The target is an HTH marR-type domain-containing protein.

Target sequence: MSTNKNDYEHMLFYFAYKTFITTADEIIEKYGMSRQHHRFLFFINKLPGITIKSLLEILEISKQGSHATLQKLKEQGLIIEKVLETDRRVKKLYSTDKGDQLIAELNKAQDELLQNIYQQVGSDWYDVMEALAKGRPGFDFIKHLKDEKES

Starting binder: SEEIREAVRYIMFLARQISGGSVVKVLDEIQEAISNMPVESILELLRLLIKEVEKEVEKAKDEERKERLEKILKVLREWERDYEELYAELEAEQ

This is the structural model for those sequences.
Amino acid sequence: MSTNKNDYEHMLFYFAYKTFITTADEIIEKYGMSRQHHRFLFFINKLPGITIKSLLEILEISKQGSHATLQKLKEQGLIIEKVLETDRRVKKLYSTDKGDQLIAELNKAQDELLQNIYQQVGSDWYDVMEALAKGRPGFDFIKHLKDEKES
Amino acid sequence: SEEIREAVRYIMFLARQISGGSVVKVLDEIQEAISNMPVESILELLRLLIKEVEKEVEKAKDEERKERLEKILKVLREWERDYEELYAELEAEQ
């Protein structure tokens, strides 16, 4: 018989994830996007110049599975691709001003959620969440953002 | 394949249930399903979904439900076109 403590912790992770991921859905739908478009745009905006290869490692999807999303983001003027001059097989991704404005709007909803929670229960969740996040292959790409958060 | 048919059944379960549901949730489930599929499987999934969603649009009695289904159908057709083009490019690179 599993312990009640372990089962509850598994349920907490499930519910916490669903709360966070659904918070932006109204804005995502307003702009005719999907959650995948939001995730792509978010990481491209926060990691300007990221290669397509690195982005796919973070997102853990295939190049083919990402095709429609990358096409749509480019068509909507939210991102641009630049070919690396020293190796033209490498494509780097950047968000546009339009993309930056959209991400700021999407982030506001999630930021407000977190601020309300911090006011109620404090913000000492980082150690456990960071330990879990370090298990993903793309985590190293975002390590520098921790220094910005703490300053 | 069996994986594809299971994904179609689950996606259509979500699509049929949602009177107040989000188009975003249905599209997210589709994109999760295709995230690591080869193009041939992506096209198979999309074509099956288009056929099933077309049936649901024809059966819909509620205007709001019909509009949501038509939004999903529009996106599915756009994705099918995108992947047909990708498939043609991959064949040409042979």

All structures and binding outcomes here are computed predictions, with none measured in the laboratory.

What happens if the starting binder, our first baseline, takes Q31H, S35Y, P38Y and Y83S?

Prediction: The mutant scores far below the baseline and cannot be placed reliably. Originally, binder Q31 hydrogen-bonds to target S34 and T69, binder S35 rests against target I61, and binder Y83 lies against target H67 and A68. Crowding at 35 or losing the ring at 83 could contribute.

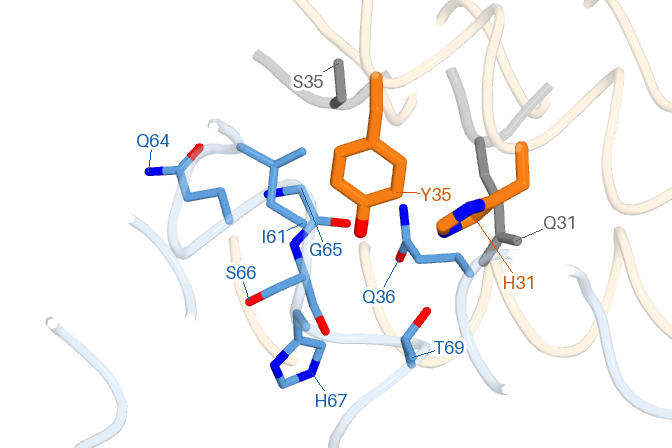
S35Y and Q31H overlaid on the earlier pose near target Q36, I61 and T69, with old side chains gray, new ones orange and target residues blue. Throughout, dashed lines are the polar contacts of just the one model drawn; only those that persist from model to model count as bonds in the text.

How do K25T, I42A, E78Q and Y83F fare?

Prediction: The modelled interface deteriorates, and its geometry is uncertain. Glutamine lacks the charge that pairs binder E78 with target K72, while phenylalanine lacks the hydroxyl that presumably bonds binder Y83 to the backbone of target Q64 and G65.

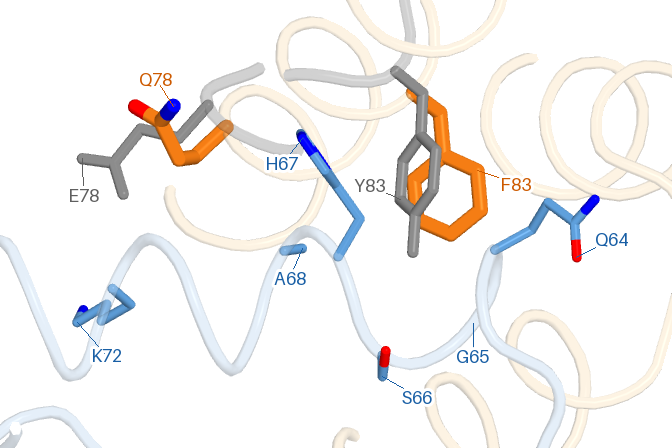
Y83F and E78Q beside target Q64, G65 and K72.

What about Q31Y, S35A and K71M?

Prediction: This mutant scores below the baseline. Binder Q31's hydrogen bonds may be lost, but without a dependable structure the cause stays open.

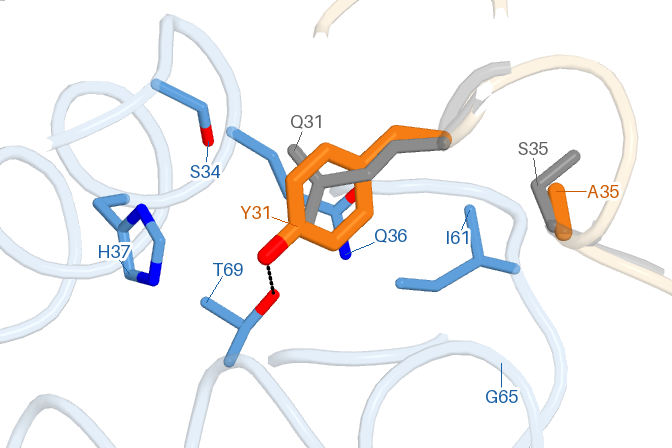
Q31Y and S35A near target S34, Q36 and I61.

Where do K25D, S35A, P38K and E64K lead?

Prediction: The modelled interface improves, making this the baseline. Binder K25 only grazed target R35, whereas aspartate forms a salt bridge with it, plausibly outweighing repulsion from the target's own D25. Binder A35 keeps serine's packing on target I61 and backbone bonds to target S62. Neither new lysine makes much contact.

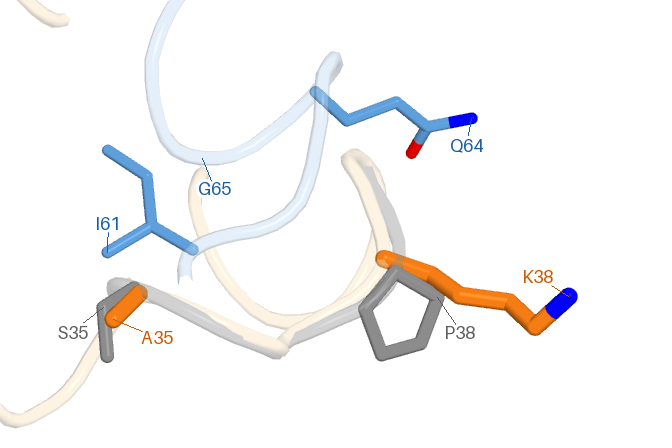
S35A and P38K near target I61, Q64 and G65.

What follows from D25S, L27M, Q31E and I42V?

Prediction: The result scores below the baseline. At binder position 25, the salt bridge to target R35 becomes a hydrogen bond, and binder E31 misses glutamine's bond to target T69. Binder positions 27 and 42 also lose faint contacts, so several losses may add up.

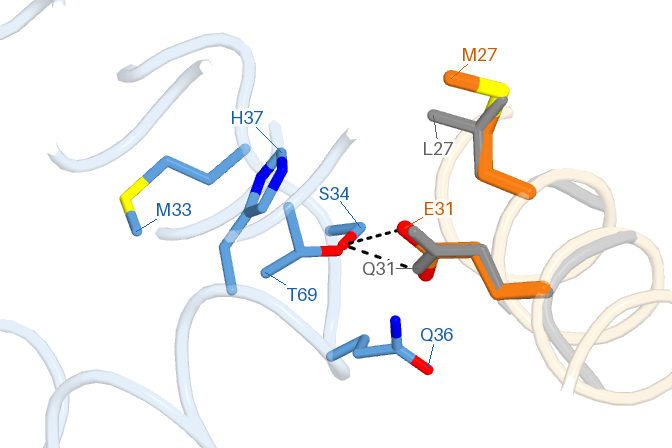
Q31E and L27M beside target M33, S34, Q36 and T69.

How does the binder respond to Q31Y, A35G, K38H and D82A?

Prediction: The modelled interface deteriorates sharply. Binder Y31 still meets target Q36 but lacks glutamine's hydrogen bonds. Binder G35 retains the backbone bonds to target S62, yet has no side chain to lay against I61. Glycine may also loosen the binder's helix.

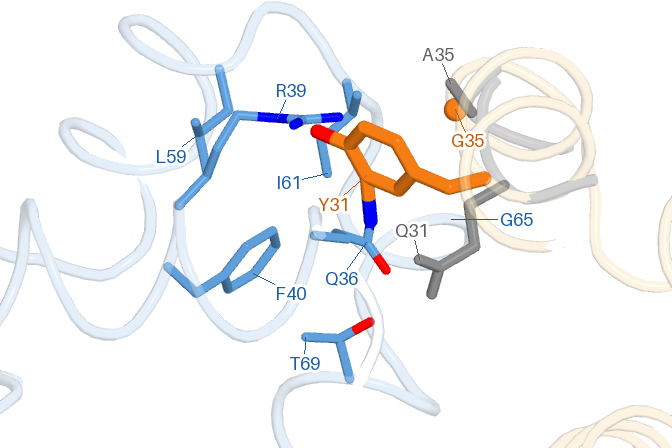
Q31Y and A35G near target Q36, I61 and T69.

What do D25F, N36K and V57I do?

Prediction: Together they score below the baseline. Binder F25 cannot form the salt bridge to target R35, and binder K36 loses asparagine's bond to the backbone of target S62. Either loss could matter, while binder position 57 stays off the interface.

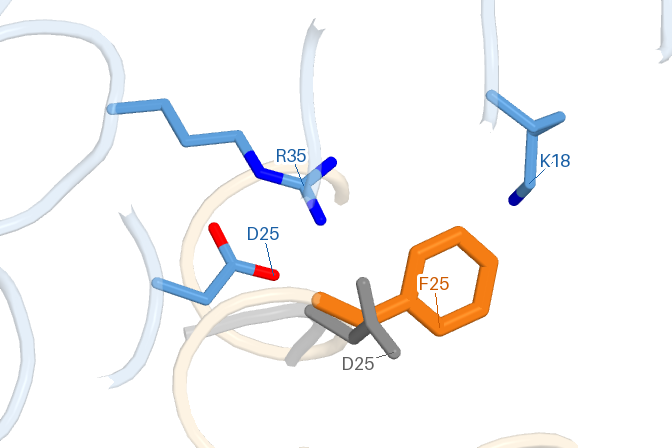
D25F beside target K18, D25 and R35.

And V23I, V24A, E78N and L86V?

Prediction: The modelled interface deteriorates. Binder V24 nestles among target D25, I28, E29 and R35, but the smaller alanine reaches only D25. The other mutations give up the salt bridge to target K72 and packing against target E29 and Q64, suggesting a looser fit overall.

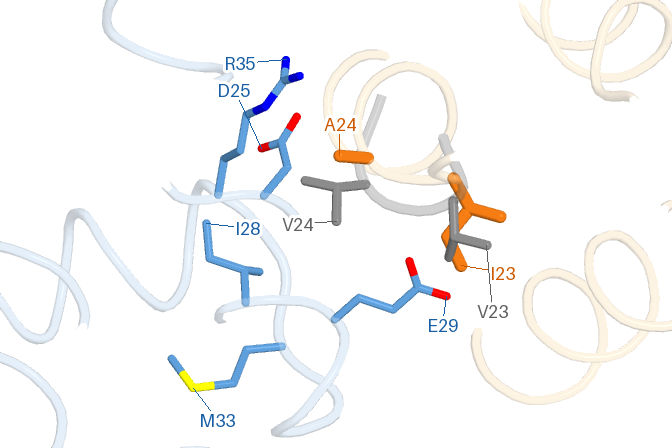
V24A and V23I near target D25, I28, E29 and R35.

What comes of D82A with E91K?

Prediction: The mutant scores above the baseline and replaces it. Binder A82 preserves contact with target H67 and A68 while removing a negative charge near target E75. Binder E85 also gains a hydrogen bond to target Q71. Since binder position 91 makes no lasting contact, relief of repulsion is the likelier explanation.

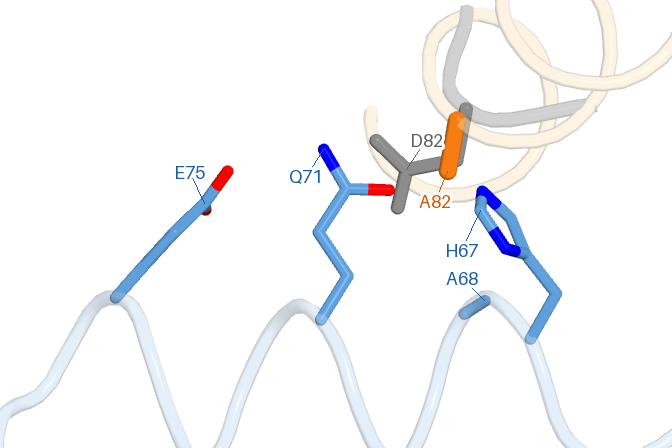
D82A beside target H67, A68, Q71 and E75.

What if the mutations are K71R, E85K and L90D?

Prediction: The modelled interface deteriorates. Binder R71 keeps lysine's salt bridge to target E29. The likelier costs are that binder K85 loses the bond to target Q71 and binder L86 slips off target Q64.

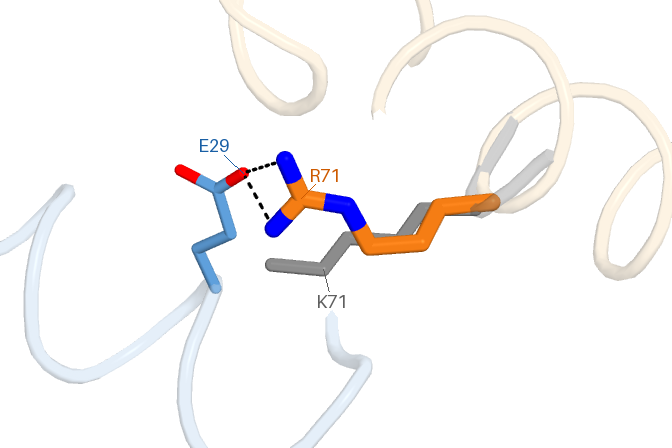
K71R beside target E29.

How do I42V, E78K and Y83R compare?

Prediction: They score far below the baseline, with no trustworthy placement. In the earlier geometry, binder K78 would face a like charge in target K72, and arginine would replace the flat ring lying against target H67 and A68.

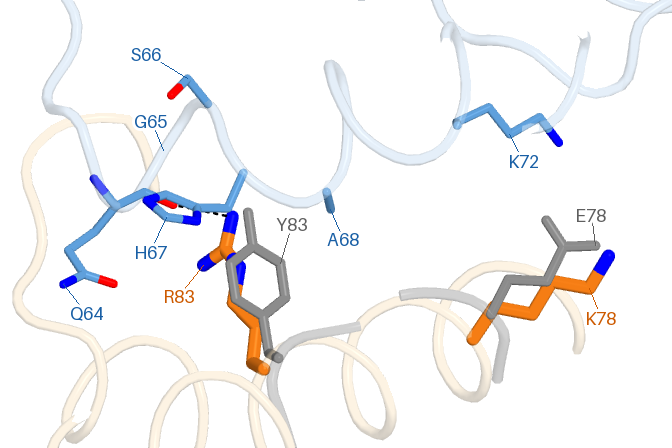
Y83R and E78K near target H67, A68 and K72.

What is the effect of A35S, K38G, K71R and A82D?

Prediction: This combination scores below the baseline. Binder D82 again sits near the negative target E75, and packing on target A68 and the bond to target Q71 disappear. That fits a preference for alanine here, although the other mutations may contribute.

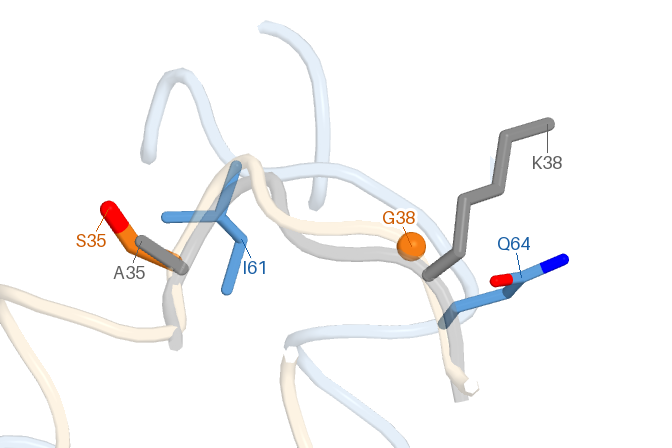
A35S and K38G near target I61 and Q64.

What happens with L27K, A35K and L90V?

Prediction: The modelled interface deteriorates greatly, leaving the binder's position unresolved. Both replaced leucines only skim the target, but binder A35 lies against target I61, where a long lysine might disrupt the neighbouring backbone bonds.

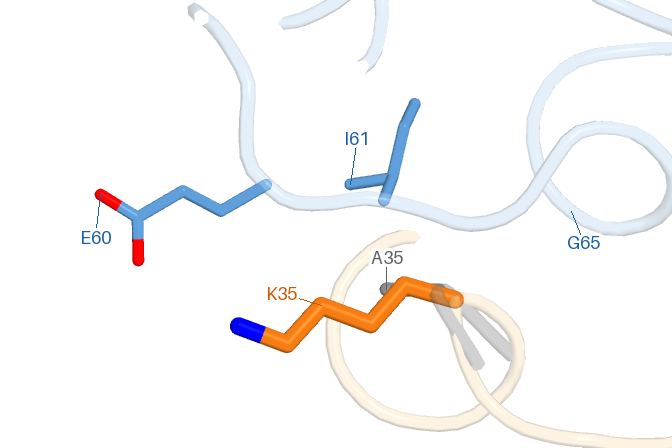
A35K overlaid on the earlier pose near target E60, I61 and G65.

Where do Q31Y, R65A and W79N leave the binder?

Prediction: It scores above the baseline, and these mutations are carried forward. Binder Y31 trades hydrogen bonds for broader packing across target S34, Q36 and H37, and binder N36 gains a bond to the backbone of target E60. Binder N79 largely gives up tryptophan's contact with target A68, while binder A65 stays clear. The tyrosine may help, but it also appears in lower-scoring mutants, so context seems to matter.

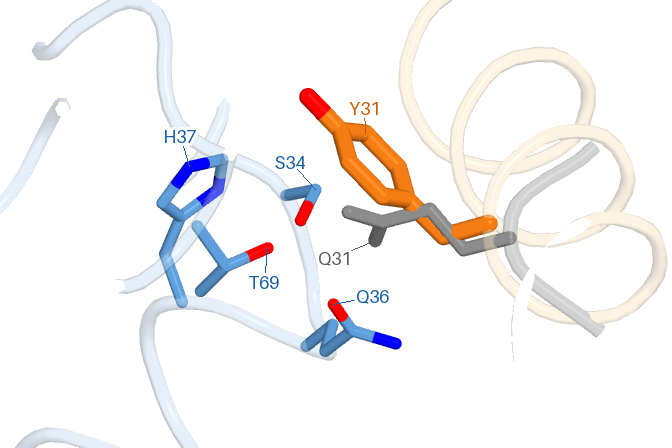
Q31Y beside target S34, Q36, H37 and T69.

What about N36Y, V39L, N79L and L86Q?

Prediction: This mutant scores far below the baseline. Binder Y36 leans on target E60 but loses the bonds to the E60 and S62 backbone. Binder positions 39 and 86 lose, respectively, a hydrogen bond and packing with target Q64. New packing apparently cannot replace these polar links.

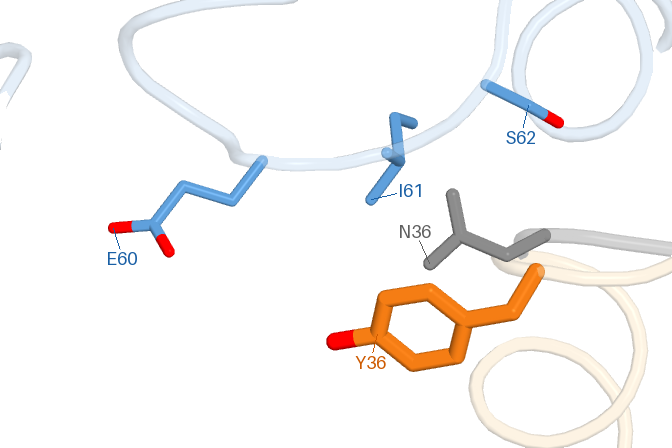
N36Y beside target E60, I61 and S62.

How do D28S, I42V and L90Y turn out?

Prediction: The modelled interface deteriorates. Binder D28 forms salt bridges with target R35 and R39, which neutral serine exchanges for a bond to the R35 backbone. Binder Y90 adds packing on target Q64, seemingly too little to compensate.

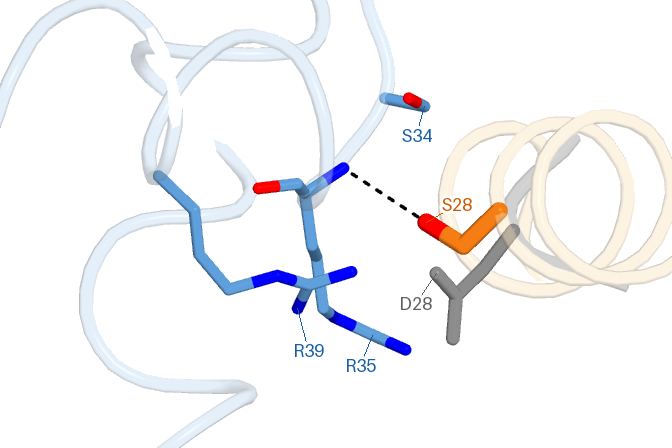
D28S near target S34, R35 and R39.

What do V23Y, I34Y, I42R and Y83V bring?

Prediction: The mutant scores far below the baseline, and no reliable complex emerges. Bulky tyrosines may crowd target E29 and G65, where binder V23 and I34 fit, and valine offers neither the ring nor the hydroxyl of binder Y83.

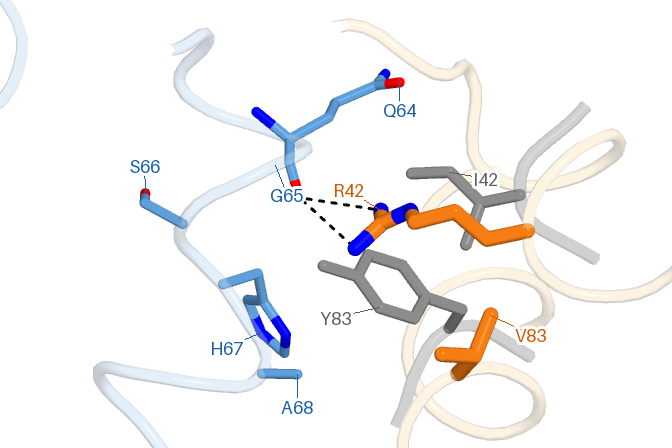
Y83V and I42R near target Q64, G65, H67 and A68.

And V24D with Y83Q?

Prediction: The pair scores below the baseline. Binder D24 puts a negative charge beside target D25 and E29, probably causing repulsion. Binder Q83 still bonds to the backbone of target Q64 but loses tyrosine's other hydrogen bonds and its packing.

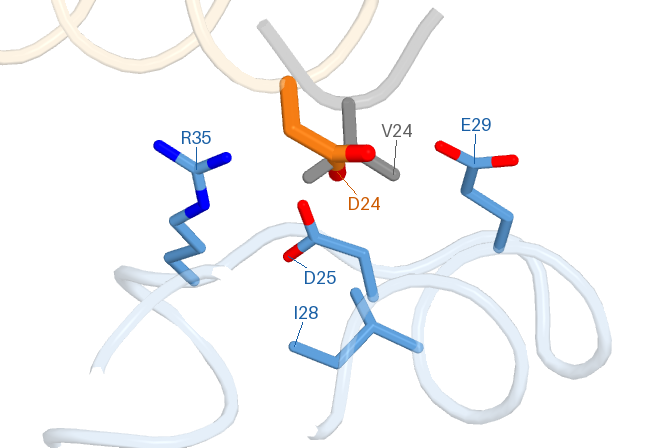
V24D among target D25, I28, E29 and R35.

The best design carries K25D, Q31Y, S35A, P38K, E64K, R65A, W79N, D82A and E91K. It scores far above the start, with a confidently predicted interface.

Final binder: SEEIREAVRYIMFLARQISGGSVVDVLDEIYEAIANMKVESILELLRLLIKEVEKEVEKAKDEKAKERLEKILKVLRENERAYEELYAELKAEQ

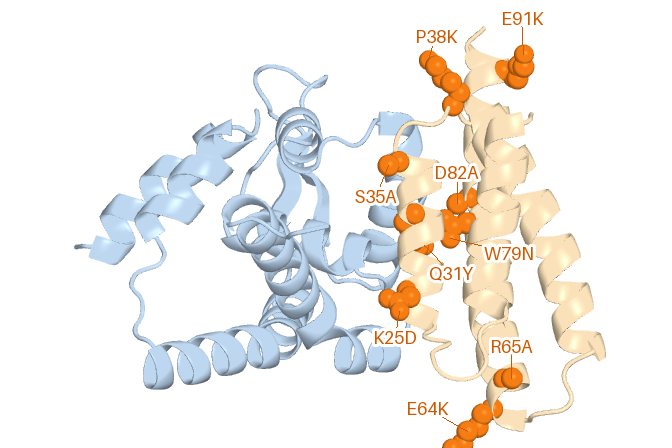
The final complex, with the target pale blue, the binder pale orange and side chains changed from the start as orange spheres.

Along the binder's second helix, the predictions favor acidic residues at 25, 28 and 32, facing target R35 and R39. They also favor valine at binder position 24, a small alanine at 35 and, in the right context, tyrosine at 31. Just beyond, binder N36 hydrogen-bonds to the backbone of the target's loop.

On the binder's fourth helix, they favor K71 and E78 opposite target E29 and K72, respectively, with binder A82 and L86 supplying packing. Binder Y83 offers both a ring and a hydroxyl, and every mutant replacing it scores below its baseline.

The predictions argue against acids at binder positions 24 and 82, glycine or large residues at 35, and removing the salt bridges. Because mutations always come in groups here, each single-position preference remains an inference.